Student: The target is a CdiI immunity protein domain-containing protein: MGFEGAVWRLMRQEELLGEIVIDEADFPWLNGRFVPTPTFSEVKPWFDASLALMEAEEYEQFDHAYERIADTLSLVAPSGPVAEFLLHISDDRAWFRWSDEPFGDG

The starting binder is a nanobody: QVQLVESGGGVVQPGRSLRLSCAASGFIAGFNFMGWYRQAPGKQRELVARILNYGNATNYADSVKGRFTISRDNSKNTMYLQMNSLKPEDTAVYYCAATNSLRYISALKYWGQGTQVTVSS

Predicted starting complex, target first:
């Protein structure tokens, strides 16, 4: 399955926060260029904080910081919204992995 | 359904090495977070080593740094713990654990039944 060139969307309900144009796949991760809308500035601090915690290896704190992202935002593949995602955004880059099944289901 | 099975435990003299294996019935490349925990009698279960499916980042308890190495081999669907320079205080039941949660990366869902490691005379 080819992922290059696909456009994924970061949404808050029906509001577009940005697009991710996939340019590299390193299973299970997809990487791409992040093209924000002006509204993304409202949530950028959430991504900055969660990435800093991941890099500091503070994983329990990461889980808490990431709740706002996971609970209020959606990641939408060309085929539709995904059930779970781990998404990082820094500068003009995004990298993520996803699941089509909710946590706890096989 | 995911099952984790530990092996490689045993009785060894101080200063010797053991290698623990954690075989998964599920696809370990899909796990976001995997690790080894241990529990000595009368003590709480504690983290020993963990590995993330995020640049293969690893993290170790201070008590084992420099002596233990965690790794994984996706082709064999297996995670390993190489334990060198074993000490009597390493005596415990060792458990492998994992989660495939992408939003709760520290909340482990799957646990093995454990393998005994005894470091004694």
């Amino acid at each position: 399955m080819g992922f290059e060139g696909a456009v994924w969307r970061l949404m808050r309900q029906e509001e577009l926060l940005g697009e991710i144009v996939i340019d590299e796949a390193d299973f299970p991760w997809l990487n791409g260029r992040f093209v924000p809308t002006p509204t993304f500035s409202e949530v950028k601090p959430w991504f900055d904080a969660s990435l800093a915690l991941m890099e500091a290896e503070e994983y329990e704190q990461f889980d808490h910081a990431y709740e706002r992202i996971a609970d209020t935002l959606s990641l939408v593949a060309p085929s539709g919204p995904v059930a779970e995602f781990l998404l990082h955004i820094s500068d003009d880059r995004a990298w993520f992995r996803w699941s089509d099944e909710p946590f706890g289901d096989g | 359904q995911v099952q984790l099975v530990e092996s490689g435990g045993g009785v060894v003299q101080p200063g010797r090495s053991l290698r623990l294996s954690c075989a998964a019935s599920g696809f370990i490349a899909g796990f976001n977070f995997m690790g080894w925990y241990r529990q000595a009698p009368g003590k709480q279960r504690e983290l020993v080593a963990r590995i993330l499916n995020y640049g293969n980042a690893t993290n170790y308890a201070d008590s084992v740094k420099g002596r233990f190495t965690i790794s994984r081999d996706n082709s064999k669907n297996t995670m390993y713990l190489q334990m060198n320079s074993l000490k009597p205080e390493d005596t415990a039941v060792y458990y492998c654990a994992a989660t495939n949660s992408l939003r709760y990366i520290s909340a482990l869902k799957y646990w093995g039944q454990g393998t005994q490691v005894t470091v004694s005379s």

Where do they meet?

Tutor: The target offers a helical face, including Tyr59 and the acidic Asp63, Glu67 and Asp71, beside strands bearing Trp29, Leu86 and Arg97. The binder's CDR3 loop spans both, with CDR1 and CDR2 alongside. Numbering runs sequentially along each chain, without an antibody scheme. Every structure and outcome here is predicted, not measured.

Student: How does F31L+R50K+A57G compare with the start, our initial reference?

Tutor: It scores below it. In the reference, binder Arg50 in CDR2 lies against target Tyr59, while binder Phe31 and Ala57 graze target Arg97 and Tyr59, respectively. The variant cannot be placed reliably, and no single edit can be blamed.

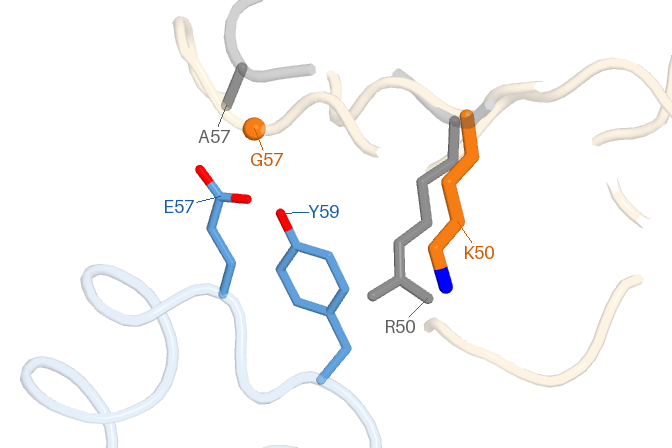
R50K and A57G near target Glu57 and Tyr59, with old side chains gray, new ones orange and target residues blue. In every panel, a dashed line is a polar contact in that particular model; some don't hold up in repeat predictions, and the text doesn't count them.

Student: What about N53T+A57K+T99I?

Tutor: This is predicted to destabilize the complex. Binder Asn53 originally touches target Pro28 and makes a backbone hydrogen bond to Trp29, while binder Ala57 and Thr99 make only glancing contact. The variant's position is too uncertain to show what replaces these interactions.

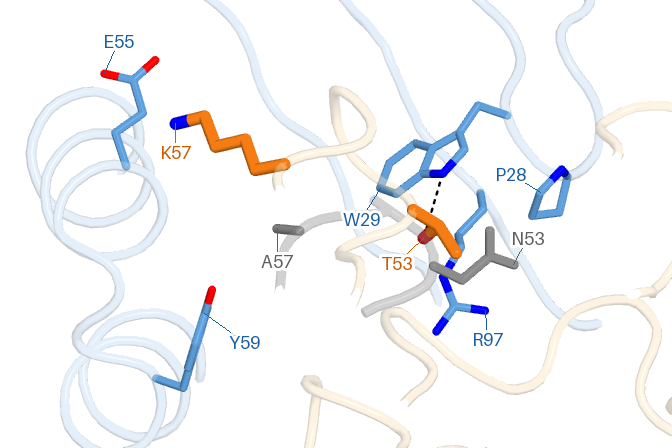
N53T and A57K with target Pro28, Trp29, Glu55, Tyr59 and Arg97.

Student: And F33L?

Tutor: It is predicted to be harmless but no gain, so the reference stays. Either hydrophobic side chain at this CDR1 position rests on target Tyr59, and binder Leu52 picks up contact with target Met54.

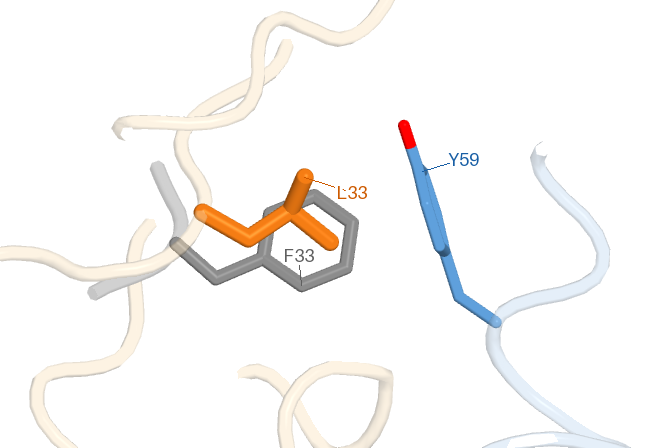
F33L beside target Tyr59.

Student: What does I105W do?

Tutor: It comes out behind in the prediction. Binder Ile105 in CDR3 nestles among target Met54, Tyr59 and Phe62, its backbone hydrogen bonding to Asp63. Tryptophan yields no dependable arrangement, perhaps because its double ring is too bulky for that space.

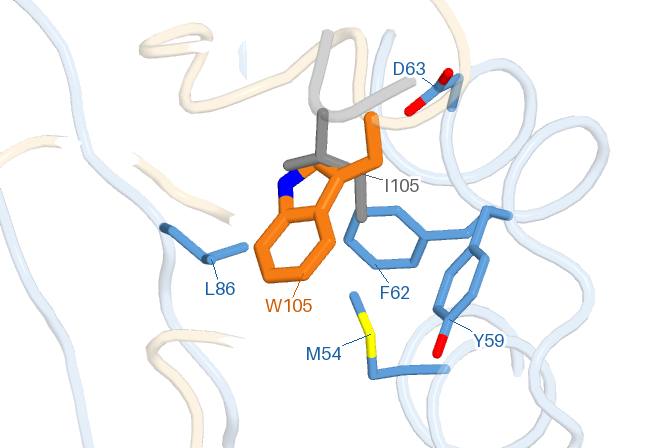
I105W among target Met54, Tyr59, Phe62, Asp63 and Leu86.

Student: How does R103M fare?

Tutor: It is predicted to be harmful. Binder Arg103 lies against target Ala70 and forms a salt bridge with Asp71. Methionine is long but uncharged, so losing that pairing is a plausible cause, though the variant has no trustworthy placement to inspect.

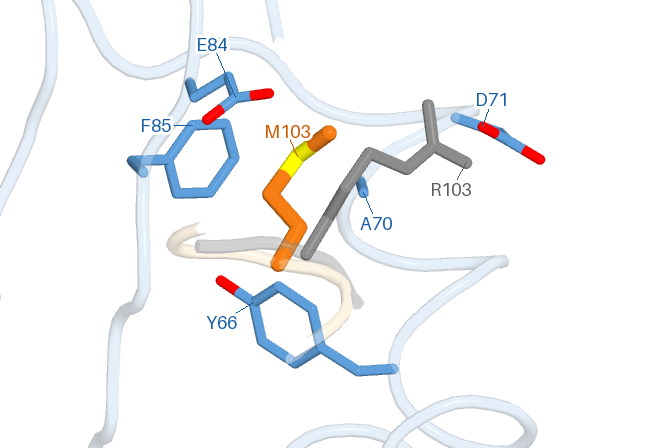
R103M near target Tyr66, Ala70, Asp71 and Glu84.

Student: What happens with F33L+N53T+A57K?

Tutor: It scores far above the reference and replaces it. Binder Leu33 keeps target Tyr59, binder Thr53 leaves target Pro28 and Trp29 to graze Arg97, and binder Lys57 skims target Glu55 and Glu57, where positive charge may help. Elsewhere, binder Phe31 gains a backbone hydrogen bond to target Arg97, and binder Leu102 reaches target Leu86. No edit earns sole credit: F33L was neutral alone, and the other two fell behind alongside T99I.

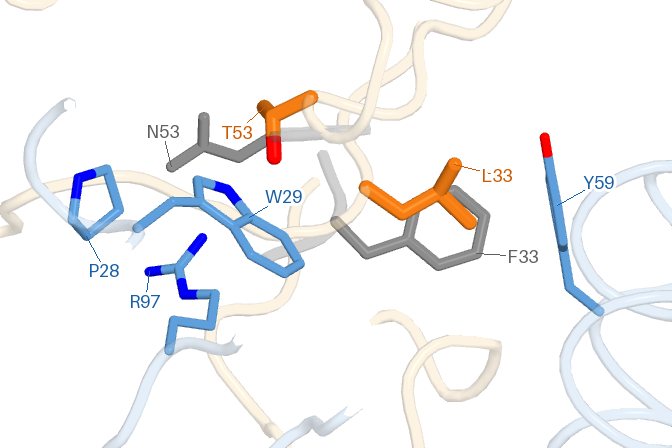
N53T and F33L with target Pro28, Trp29, Tyr59 and Arg97.

Student: What does N100D do on that background?

Tutor: It is predicted to be helpful and is carried forward. Neither residue at this CDR3 position holds steady contact with the target. Binder Arg103 newly touches target Phe103, but the contacts do not clearly explain the gain.

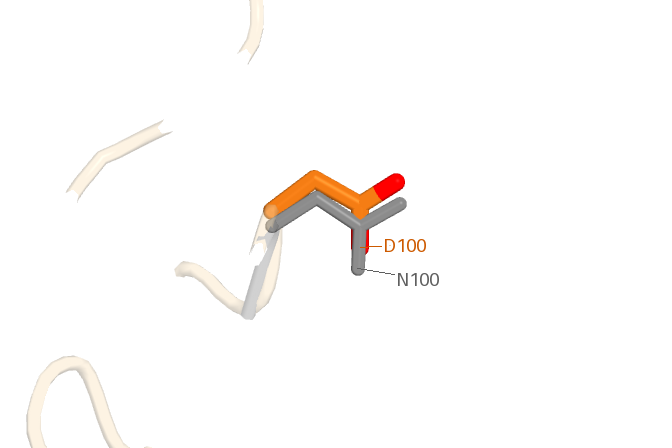
N100D, with no target residue close enough to draw.

Student: And T58Y?

Tutor: That variant scores below the reference. Threonine and tyrosine at this CDR2 position both merely brush target Glu57, leaving the drop unexplained.

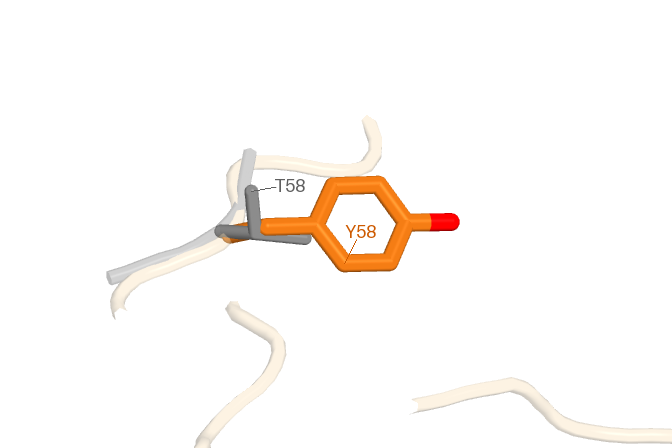
T58Y, with no target residue in drawing range.

Student: How about N32V?

Tutor: It comes out ahead in the prediction and becomes the reference. Binder Asn32 in CDR1 leans on target Arg97, whereas valine only skims Leu86 and Arg97. Binder Arg103 gains target Glu84 and binder Tyr104 adds a backbone hydrogen bond to target Asp63, although binder Ile105 leaves target Met54. A small nonpolar residue here may let CDR3 settle better.

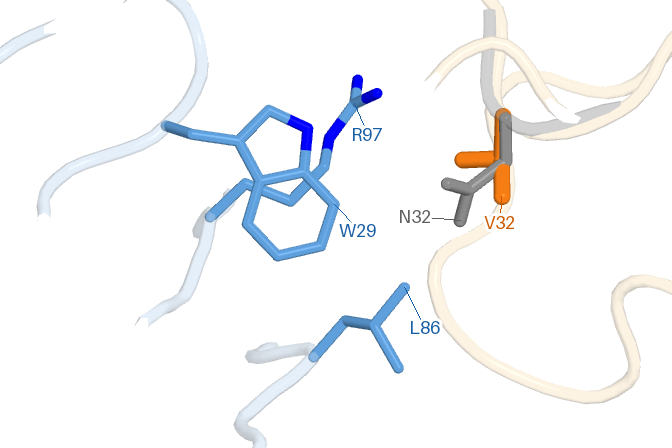
N32V near target Trp29, Leu86 and Arg97.

Student: What of F31D+L52V+S106N?

Tutor: It is predicted to destabilize the complex greatly. In the reference, binder Phe31 bonds through its backbone to target Arg97, binder Leu52 covers target Met54 and Tyr59, and binder Ser106 hydrogen bonds to target Asp63 through backbone and side chain. Shortening the leucine or replacing the hydroxyl could hurt, but no reliable complex emerges and the edits cannot be separated.

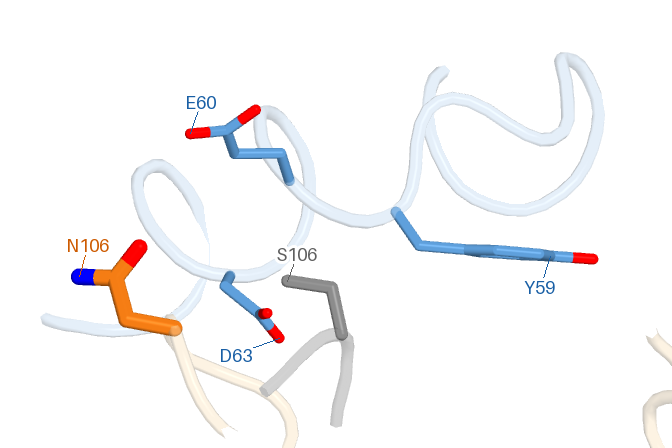
S106N, laid onto the earlier design's pose, near target Tyr59, Glu60 and Asp63.

Student: What does G30S change?

Tutor: It scores level with the reference and is not kept. This CDR1 position hydrogen bonds to target Arg97 through its backbone, which serine also supplies. Binder Asn59 loses its hydrogen bond to target Glu57 without evident cost.

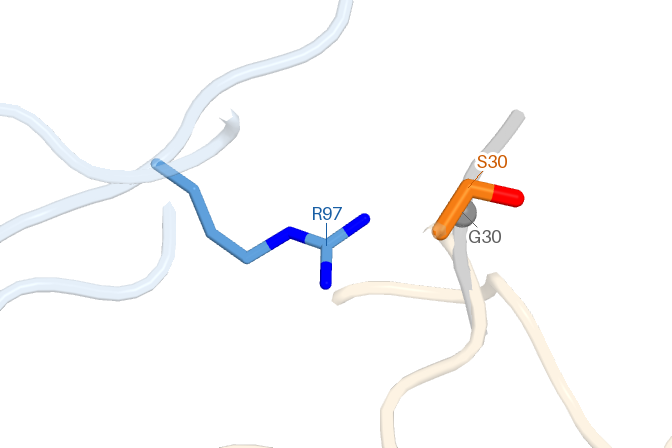
G30S beside target Arg97.

Student: And V32Y?

Tutor: The prediction puts it far behind. Where valine made light contact, tyrosine presses against target Trp29, Met54, Leu86 and Arg97, while binder Arg103 loses target Glu84. The large ring may crowd the interface, so more contact need not mean a better fit.

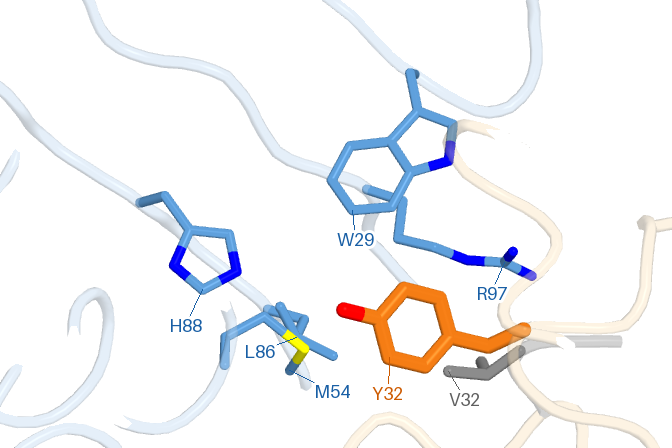
V32Y among target Trp29, Met54, Leu86, His88 and Arg97.

Student: How does V32N+Y54P+A107E do?

Tutor: It scores far below the reference. Binder Asn32 hydrogen bonds to target Arg97, binder Pro54 keeps target Trp29 but loses Trp95, and binder Glu107, like alanine, hardly reaches target Asp63. Backbone hydrogen bonds from binder Phe31 and Tyr104 disappear. Giving up valine probably contributes, and proline's rigidity or an acid near target Asp63 might too.

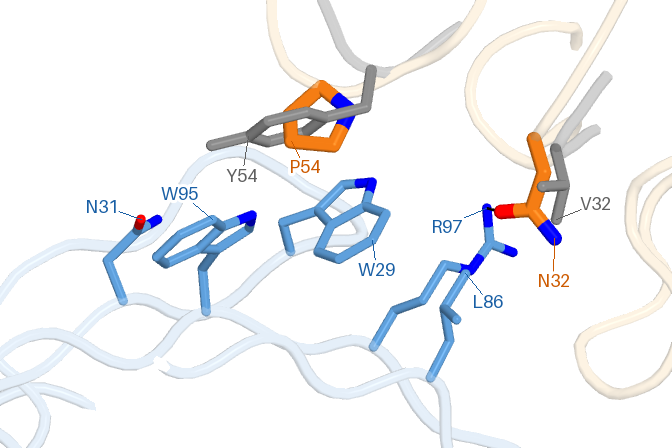
Y54P and V32N with target Trp29, Leu86, Trp95 and Arg97.

Student: What about L33F?

Tutor: This reversal is predicted to be harmful. Both residues meet target Tyr59, but with phenylalanine, binder Arg50 loses its hydrogen bond to the target Glu57 backbone, and binder Leu52 and Arg103 lose target Met54 and Glu84, respectively. The two residues were equivalent in the starting design, so leucine's advantage seems to depend on the other edits.

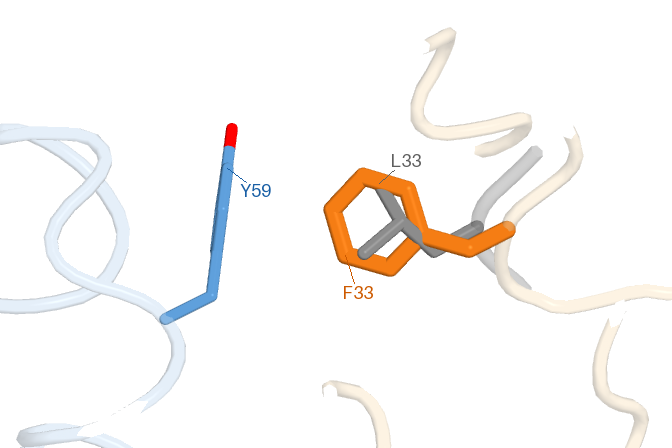
L33F beside target Tyr59.

Student: And G30Y?

Tutor: It comes out even in the prediction, and the reference stands. The backbone hydrogen bond to target Arg97 persists and the ring adds contact with target Phe27. That may be offset by binder Arg103 leaving target Glu84 and binder Tyr104 losing its backbone bond to target Asp63.

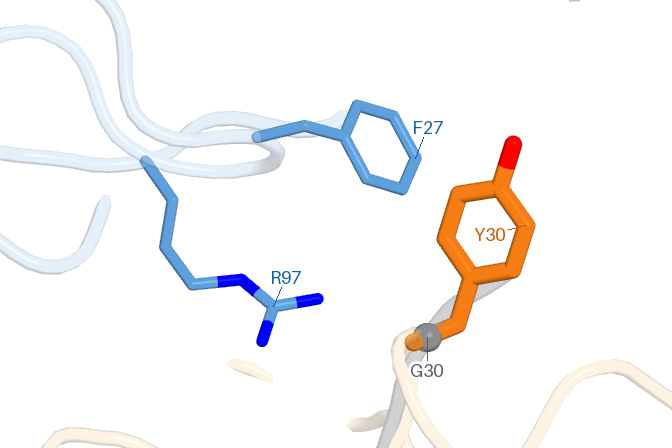
G30Y with target Phe27 and Arg97.

Student: What happens with Y54E?

Tutor: It is predicted to be harmless, though it is not adopted. Binder Tyr54 in CDR2 lies against target Trp29 and Trp95, while glutamate keeps the first contact and hydrogen bonds to the second residue. An aromatic ring appears dispensable here.

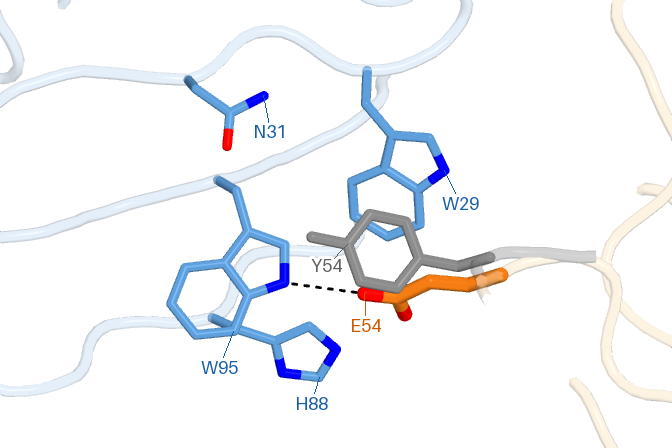
Y54E near target Trp29, Asn31, His88 and Trp95.

Student: How about G30S+V32N+K57P?

Tutor: It comes out far behind in the prediction. Binder Ser30 keeps the backbone bond to target Arg97, and binder Asn32 bonds there too, but proline only grazes target Glu57, where binder Lys57 rested. The CDR3 contacts that arrived with valine vanish. Since G30S alone was neutral, suspicion falls on losing the valine, the lysine or both.

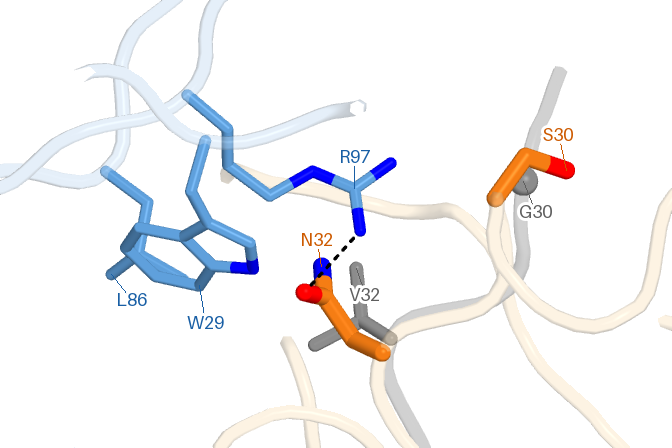
V32N and G30S near target Trp29, Leu86 and Arg97.

Student: And L102T+R103M+S106H?

Tutor: It is predicted to be very harmful. In the reference, binder Leu102 sits among target Glu84, Phe85, Leu86, Arg97 and Trp98, while binder Arg103 and Ser106 engage target Asp71 and Asp63, respectively. The variant has no credible placement. Removing hydrophobic bulk, a positive charge and a small hydrogen bond donor could each matter, though only R103M has been seen alone.

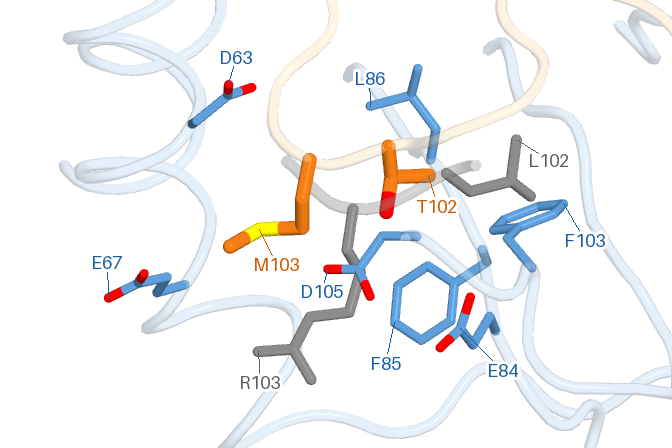
L102T and R103M with target Asp63, Glu67, Glu84, Phe85, Leu86 and Phe103.

Student: Which design ranks highest overall?

Tutor: The one carrying N32V+F33L+N53T+A57K+N100D, which scores far above the start and has a confidently predicted interface: QVQLVESGGGVVQPGRSLRLSCAASGFIAGFVLMGWYRQAPGKQRELVARILTYGNKTNYADSVKGRFTISRDNSKNTMYLQMNSLKPEDTAVYYCAATDSLRYISALKYWGQGTQVTVSS

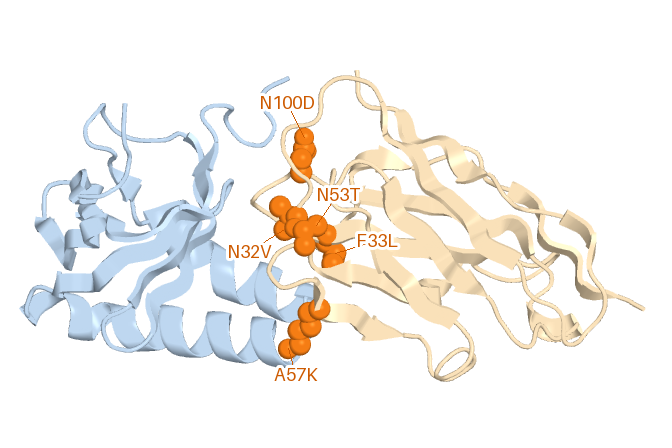
The whole final complex, target pale blue and binder pale orange, with side chains that differ from the start as orange spheres.

Student: So what does this target want from a binder?

Tutor: The predictions favor a CDR3 that combines aliphatic packing with partners for the target's acids. Binder Leu102 covers the target's strands, and binder Ile105 meets target Tyr59 and Phe62. Positively charged binder Arg103 pairs with target Asp71, while the hydroxyls of binder Tyr104 and Ser106 bond to target Glu67 and Asp63, respectively. Aspartate is preferred over asparagine at binder position 100, for unclear reasons.

In CDR1, they favor a backbone at positions 29 to 31 that hydrogen bonds to target Arg97, a small nonpolar residue at binder position 32, and binder Leu33 against target Tyr59. In CDR2, Arg50 and Leu52 also meet that tyrosine, and Thr53 and Lys57 are supported only as part of a combination. Binder position 30 tolerates serine or tyrosine, and 54 accepts glutamate.

The predictions disfavor large aromatics at binder positions 32, 58 and 105, removing the charge of binder Arg103, and the combinations that put proline in CDR2 or replace binder Ser106.